Side-chain recognition between a minibinder and a DUF222 protein

The target was a bacterial DUF222 domain-containing protein, or possibly one domain of it. Its site was a largely helical surface where nonpolar side chains lay among charged ones, and its partner was a 63-residue minibinder. All structures and binding outcomes described here were computed, and none was measured.

Target sequence: MEDSAMNISTPAFHPTPAPVAELERLGDEIAELSAHLDAATARLLDLIREFDARAGWNNGFRSCAAWLSWRVGLDPGAARERVRVARALGTLPRLARALAHGELSYAKVRALTRVATPDTEERLLAVGKAGTAEHVERIVRGWRRVDRQAEAQETTYRHGS

Starting binder: MSEEDKIALEKLKEFIKKVELTSEIIFLKVLLQQLIISYEEGKNPRLFRFLLKIFLEFREEYQ

Backbone model:
Amino acid sequence: MEDSAMNISTPAFHPTPAPVAELERLGDEIAELSAHLDAATARLLDLIREFDARAGWNNGFRSCAAWLSWRVGLDPGAARERVRVARALGTLPRLARALAHGELSYAKVRALTRVATPDTEERLLAVGKAGTAEHVERIVRGWRRVDRQAEAQETTYRHGS
Amino acid sequence: MSEEDKIALEKLKEFIKKVELTSEIIFLKVLLQQLIISYEEGKNPRLFRFLLKIFLEFREEYQ
Repeated sequence: MEDSAMNISTPAFHPTPAPVAELERLGDEIAELSAHLDAATARLLDLIREFDARAGWNNGFRSCAAWLSWRVGLDPGAARERVRVARALGTLPRLARALAHGELSYAKVRALTRVATPDTEERLLAVGKAGTAEHVERIVRGWRRVDRQAEAQETTYRHGS
Repeated sequence: MSEEDKIALEKLKEFIKKVELTSEIIFLKVLLQQLIISYEEGKNPRLFRFLLKIFLEFREEYQ
């Protein structure tokens, strides 16, 4: 089924523009598929969390991220992020549910898991759903500055970037 | 929650009533909704003041 058209300019190589209704249908299809990819990512993260909790990687690998990088071809940074987010979602059920339902993109979930706690999750989720990924990133950076005081007593690690 | 927090919240409610709806204003309205909920629950003043600060920053960019 074709999606509704969005306000997309005709590409330079395209011989004729598609009808507006056809482009709106294409845009809807893109959005729907993107939400399905996010939902599939939620299931992947659930599997990663369970695998990690059972130490499934500890049969020849130094970490869950090392196993994941090898097994599914993620670069080491991306693998570490998948494992970090998977672990964080274990205590953030509202974010996990939103991702599973395709209501919040993985990029937004990844950013929010850097700062969300059970007592802030509901407010941050509502804001994240309404904003862009850029809005979410700015919110996350701002909240980390507010939260630095709570982290200061853990360390010489204050400079860790 | 302080009296200053209450005054700030009431001013933002009046601001929102006066502006035309755009996608940016819709975002600000949701942010205000979260401010109101946070204020009424009263459980996390630090989160309330942060959301207020963020609202003001985004509002300034609108103007």

Residues numbered above 100 belong to the target, and all others named here belong to the binder. Each candidate was made from, and compared with, the best design so far, called the template.

The first candidate, F27M+F58H, changed two aromatic residues. F27, on the binder's second helix, lay against the target's V127, A130, G131 and H135, while F58, on the third, met H135 and R138. The candidate was expected to be a weaker binder. It could not be placed reliably on the target, so the loss of either ring may have been responsible.

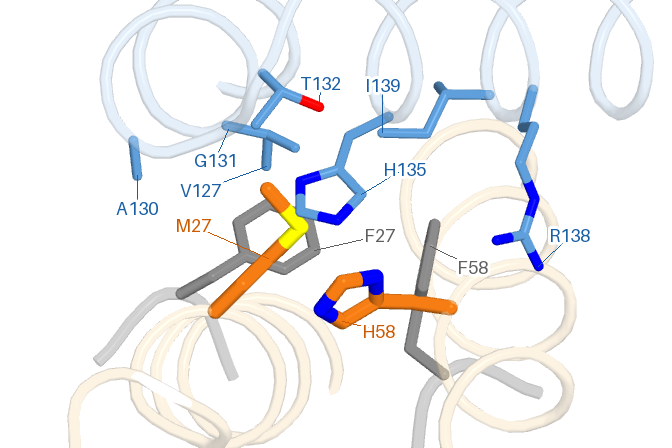
F27M+F58H overlaid on the template's pose near V127, H135 and R138, with old side chains gray, new ones orange and target residues blue. Throughout, dashed lines are the polar contacts of just the one model drawn; the discussion ignores those that don't recur across predictions.

E24W+F50L replaced a second-helix glutamate hydrogen-bonded to H135 and a third-helix ring resting on I139, G142 and W143. A weaker binder was again predicted. Its pose was uncertain, and the effects of the bulky tryptophan and the smaller leucine could not be separated.

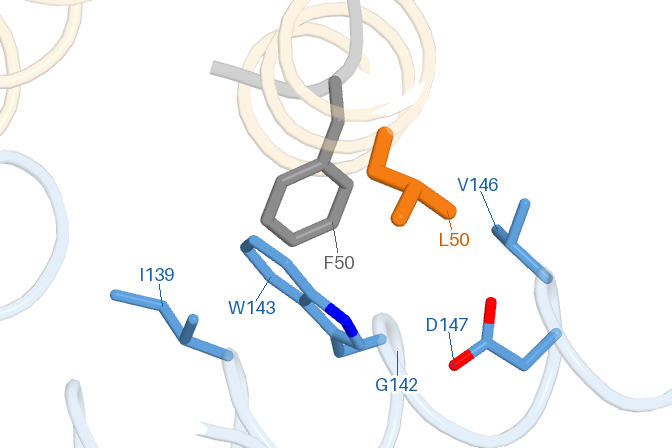
F50L beside the target's I139, G142 and W143.

In F27N+R46S, the ring over V127 and A130 was exchanged along with a third-helix arginine that leaned on W143 and paired with D147. This too was expected to be a weaker binder. No dependable geometry emerged, although short polar side chains would plausibly cover less of either patch.

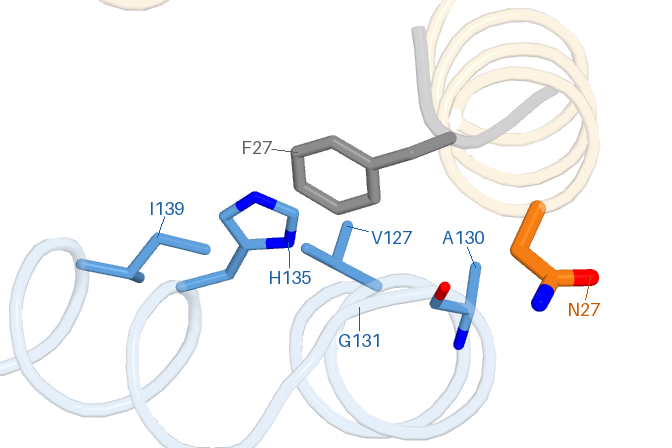
F27N overlaid on the template's pose near V127, A130 and H135.

F50E put an acid in place of the ring that contacted I139, G142 and W143. The result was expected to be a stronger binder and became the template. E50 lay against G142 and V146 and formed a salt bridge with R145, the likely source of the gain. The second helix also resettled: F27 reached I139, and S38 and Q34 gained hydrogen bonds with R123, the latter involving backbone. Meanwhile E24 lost H135, and F27 and L31 left V127.

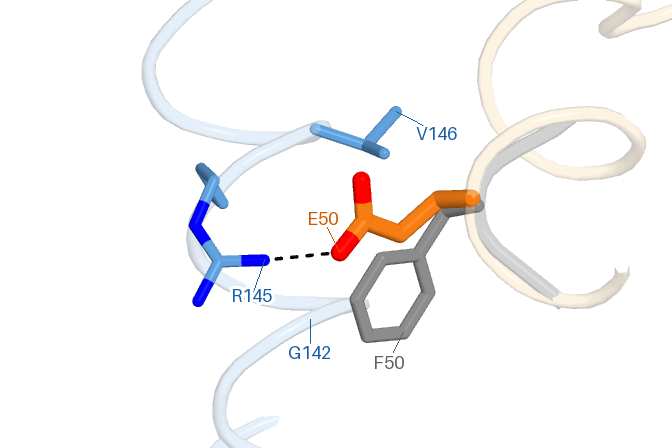
F50E near G142, R145 and V146, with the old binder overlaid on the new pose.

Q34E+E50F altered the second-helix glutamine bonded to R123 and returned the partner of R145 to phenylalanine. The prediction was for a weaker binder, with no well-defined pose. Giving up the salt bridge probably contributed, leaving the effect of Q34E unknown.

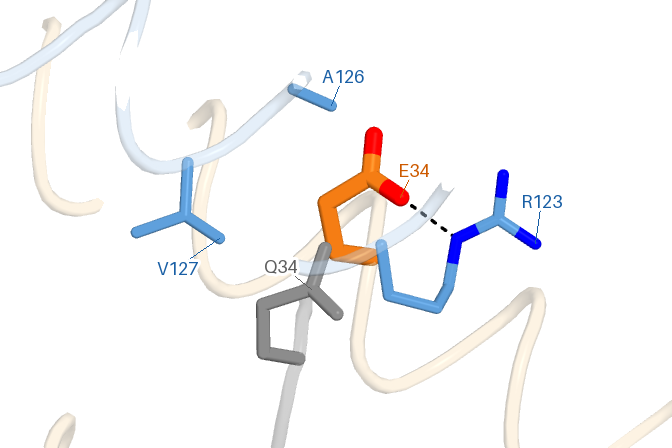
Q34E beside R123, A126 and V127.

F27N+E41Y changed the ring now covering A130, G131, H135 and I139, together with a second-helix glutamate that grazed R123. A much weaker binder was expected. Its contacts were unresolved, but every candidate lacking F27 had fared poorly, suggesting that the ring mattered, though it was never changed alone.

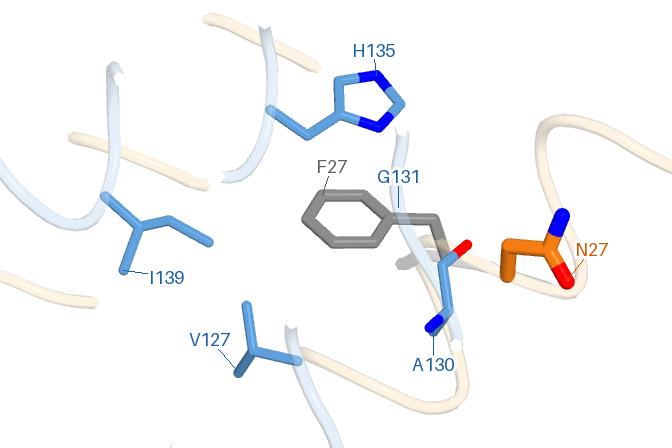
F27N overlaid on the template's pose near A130, G131, H135 and I139.

R59Y concerned a third-helix arginine with no consistent target contact. The candidate was expected to be a weaker binder and had no trustworthy placement. The contacts did not explain this.

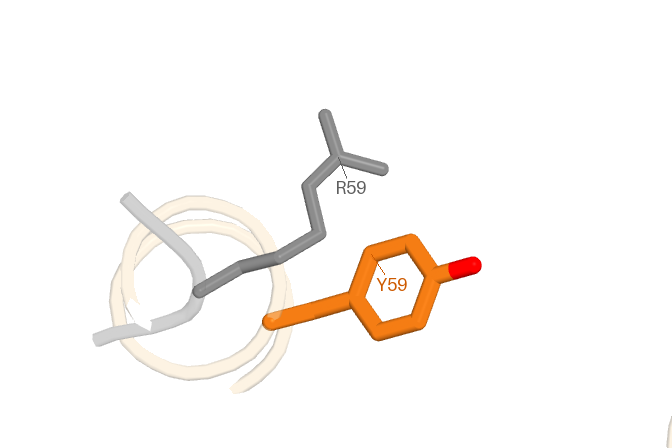
R59Y, with no target residue close enough to draw.

Q34D+N44M replaced the amide bonded to R123 and a loop asparagine that brushed V146. This pair was predicted to give a far weaker binder. The pose was unclear; the shorter aspartate may have failed to reproduce glutamine's hydrogen bonds, despite a charge suited to arginine.

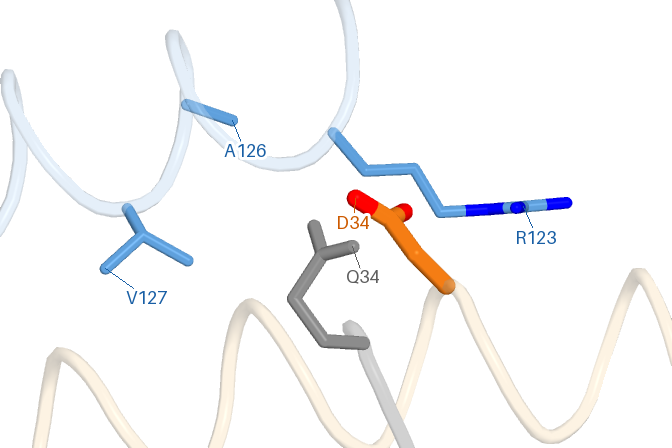
Q34D beside R123, A126 and V127.

E50D+I54L made two conservative changes on the third helix, where E50 paired with R145 and I54 rested on I139. The candidate was expected to be a much weaker binder. Without a reliable structure, a shorter reach toward R145 and a poorer fit against I139 both remained possible causes.

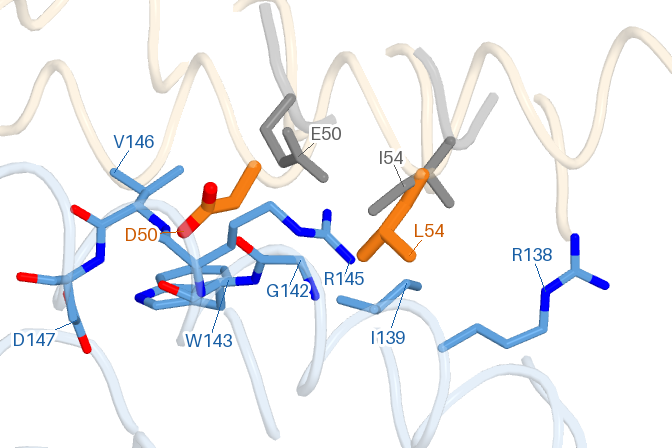
E50D+I54L overlaid on the template's pose near I139, G142 and R145.

I37D placed an acid on the second helix where isoleucine had lain along R123. A weaker binder was expected, and its arrangement was uncertain. Arginine has a hydrocarbon stem as well as a charged tip, and isoleucine may have suited that stem. Aspartate also tends to destabilize helices.

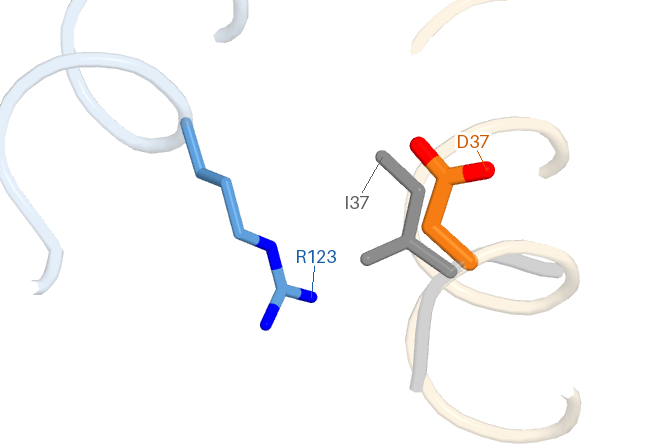
I37D overlaid on the template's pose beside R123.

V30E+L31Y changed second-helix neighbors, the valine seated on A126 and A130 and the leucine just reaching I139. The model indicated a far weaker binder without settling on a pose. Burying a charge against two alanines would probably be costly, although the tyrosine could also have contributed.

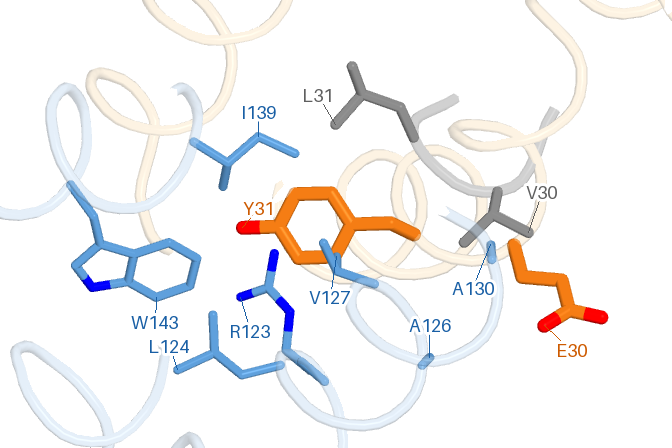
V30E+L31Y overlaid on the template's pose near A126, A130 and I139.

R46E reversed the charge of a residue that now hydrogen-bonded to Q153. Predicted binding was about the same, and the template was kept. E46 only skimmed V146, and L47 lost its contact with that valine, so the bond to Q153 appeared dispensable.

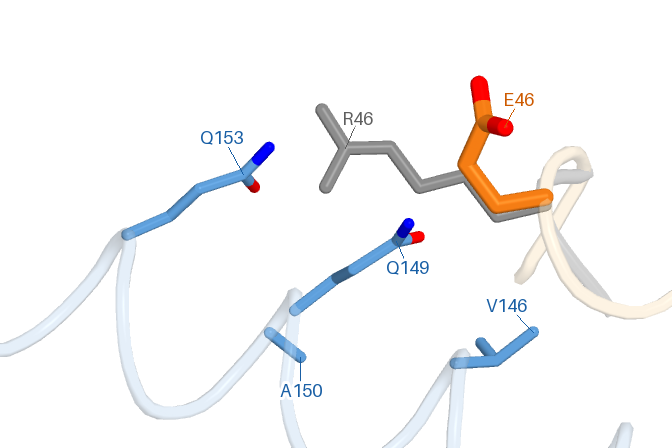
R46E near V146, Q149 and Q153.

L31F+S38I enlarged two second-helix residues, the leucine at the fringe of I139 and the serine hydrogen-bonded to R123. This candidate was expected to be a much stronger binder, and both changes were carried forward. F31 pressed against I139, and I38 lay along R123. Elsewhere E24 regained H135, Q34 met A126 and F58 reached I139, while the backbone hydrogen bond between Q34 and R123 disappeared. Fuller nonpolar coverage probably explained the gain, but neither change could be credited alone.

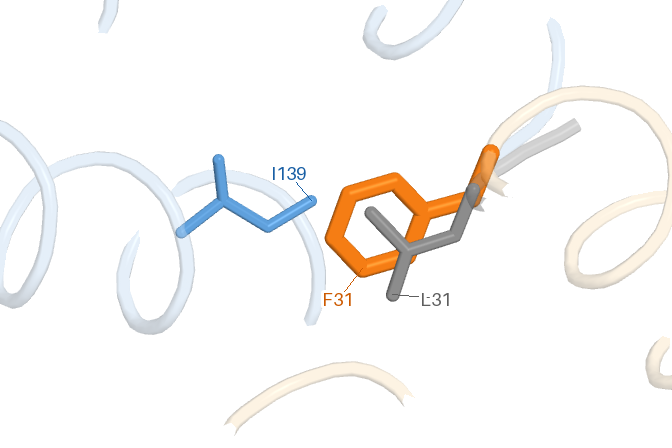
L31F beside the target's I139.

E50Q removed the charge from the side chain that touched G142 and V146 and paired with R145. A far weaker binder was predicted. Q50 still met V146 but turned to W143, contacting it and hydrogen-bonding to its backbone and to D147. R46 paired with D147, and L47 met T120 and R123. At the same time V30 left A126, and R123 lost its packing with Q34 and a salt bridge with E41. Since glutamine and glutamate are nearly equal in size, the charge probably held the binder in register.

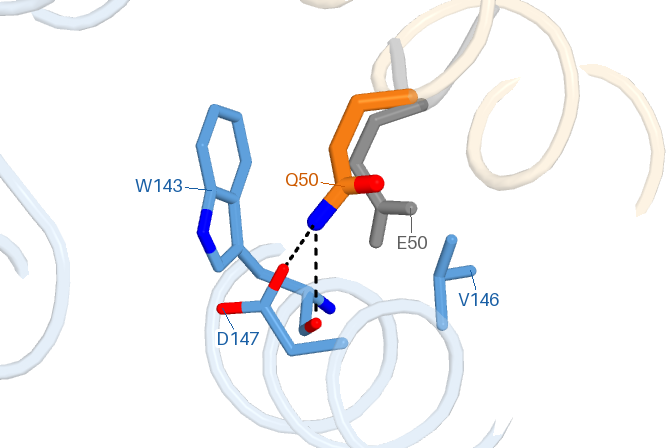
E50Q near W143, V146 and D147, with the old binder overlaid on the new pose.

I38S+I54T put hydroxyl-bearing residues where isoleucines had covered R123 and I139, respectively. The candidate was expected to be a much weaker binder. Its new contacts could not be established, but lost nonpolar surface at either position was a reasonable explanation.

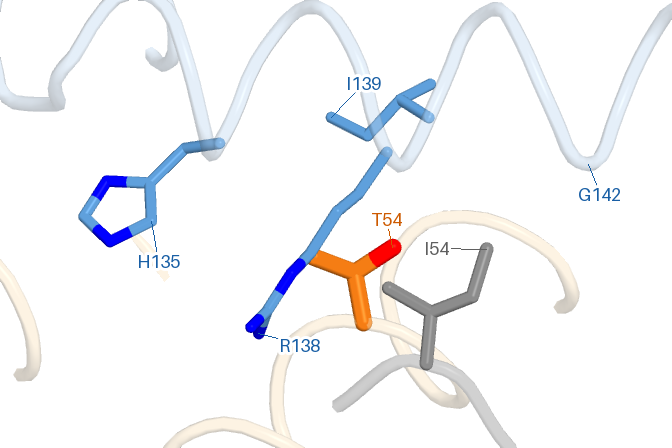
I54T near H135, R138, I139 and G142.

L21N+L32A replaced two leucines, one in a loop and one on the second helix, neither in lasting contact with the target. A stronger binder was expected, and it became the template. The new residues also stayed clear of the target, so contacts did not account for the gain. An effect on the binder's own fold was possible.

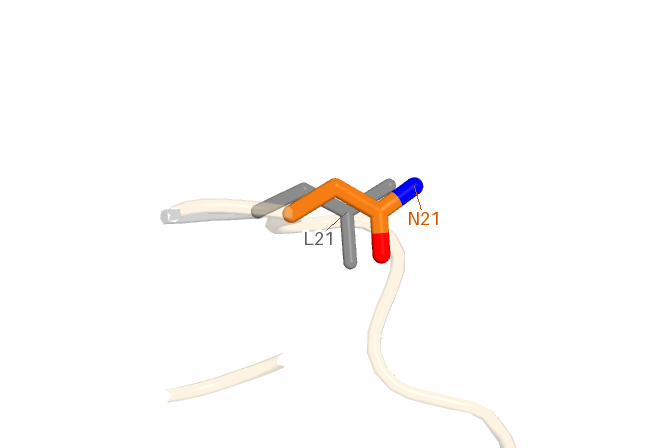
L21N, with no target residue near enough to show.

V30A+F58Y trimmed the valine on A126 and A130 and added a hydroxyl to the ring on H135, R138 and I139. The pair was expected to make a weaker binder. A30 hardly reached the two alanines, and Y58 kept H135 and R138 but not I139. Although I54 gained R138, F31 lost a contact with V127, Q34 its hydrogen bond to R123, and E61 its salt bridge with R138. Looser packing at either changed position may have unsettled its neighbors.

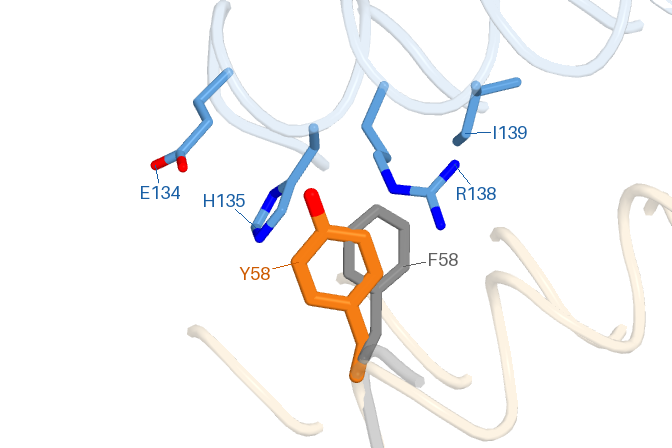
F58Y near H135, R138 and I139.

The best design overall carried L21N+L31F+L32A+S38I+F50E. It was expected to be a much stronger binder than the starting design, and its interface was modelled with confidence.

Final binder: MSEEDKIALEKLKEFIKKVENTSEIIFLKVFAQQLIIIYEEGKNPRLFRELLKIFLEFREEYQ

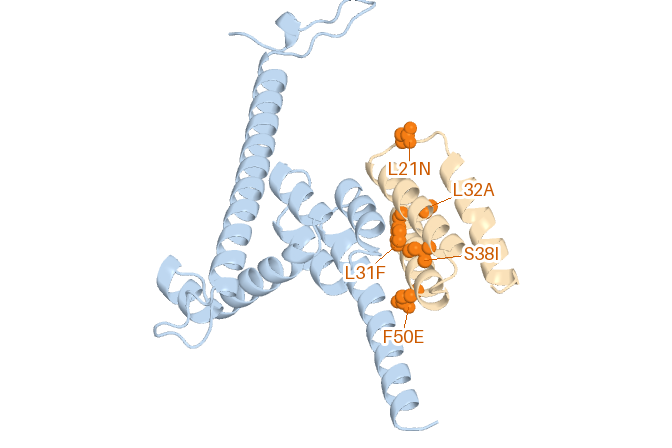
The final complex, with the target pale blue, the binder pale orange and side chains that differ from the start as orange spheres.

For this target, the predictions favored a nonpolar center edged by acids. Phenylalanines at binder positions 27, 31 and 58 gathered with I54 around the target's I139, V30 covered A126 and A130, and L47 and L51 met W143. The target's R123 was best served by isoleucines at 37 and 38, a hydrogen-bonding glutamine at 34 and glutamate at 41. E24 bonded to H135, and E57 and E61 paired with R138. The clearest single preference was for glutamate at 50, facing R145, over phenylalanine or glutamine, whereas position 46 tolerated either charge. The predictions disfavored aspartate at 37 and tyrosine at 59. On the less certain evidence of paired changes, they also argued against shortening the side chains at 34 and 50, and against smaller or more polar residues at 27, 30, 38, 54 and 58.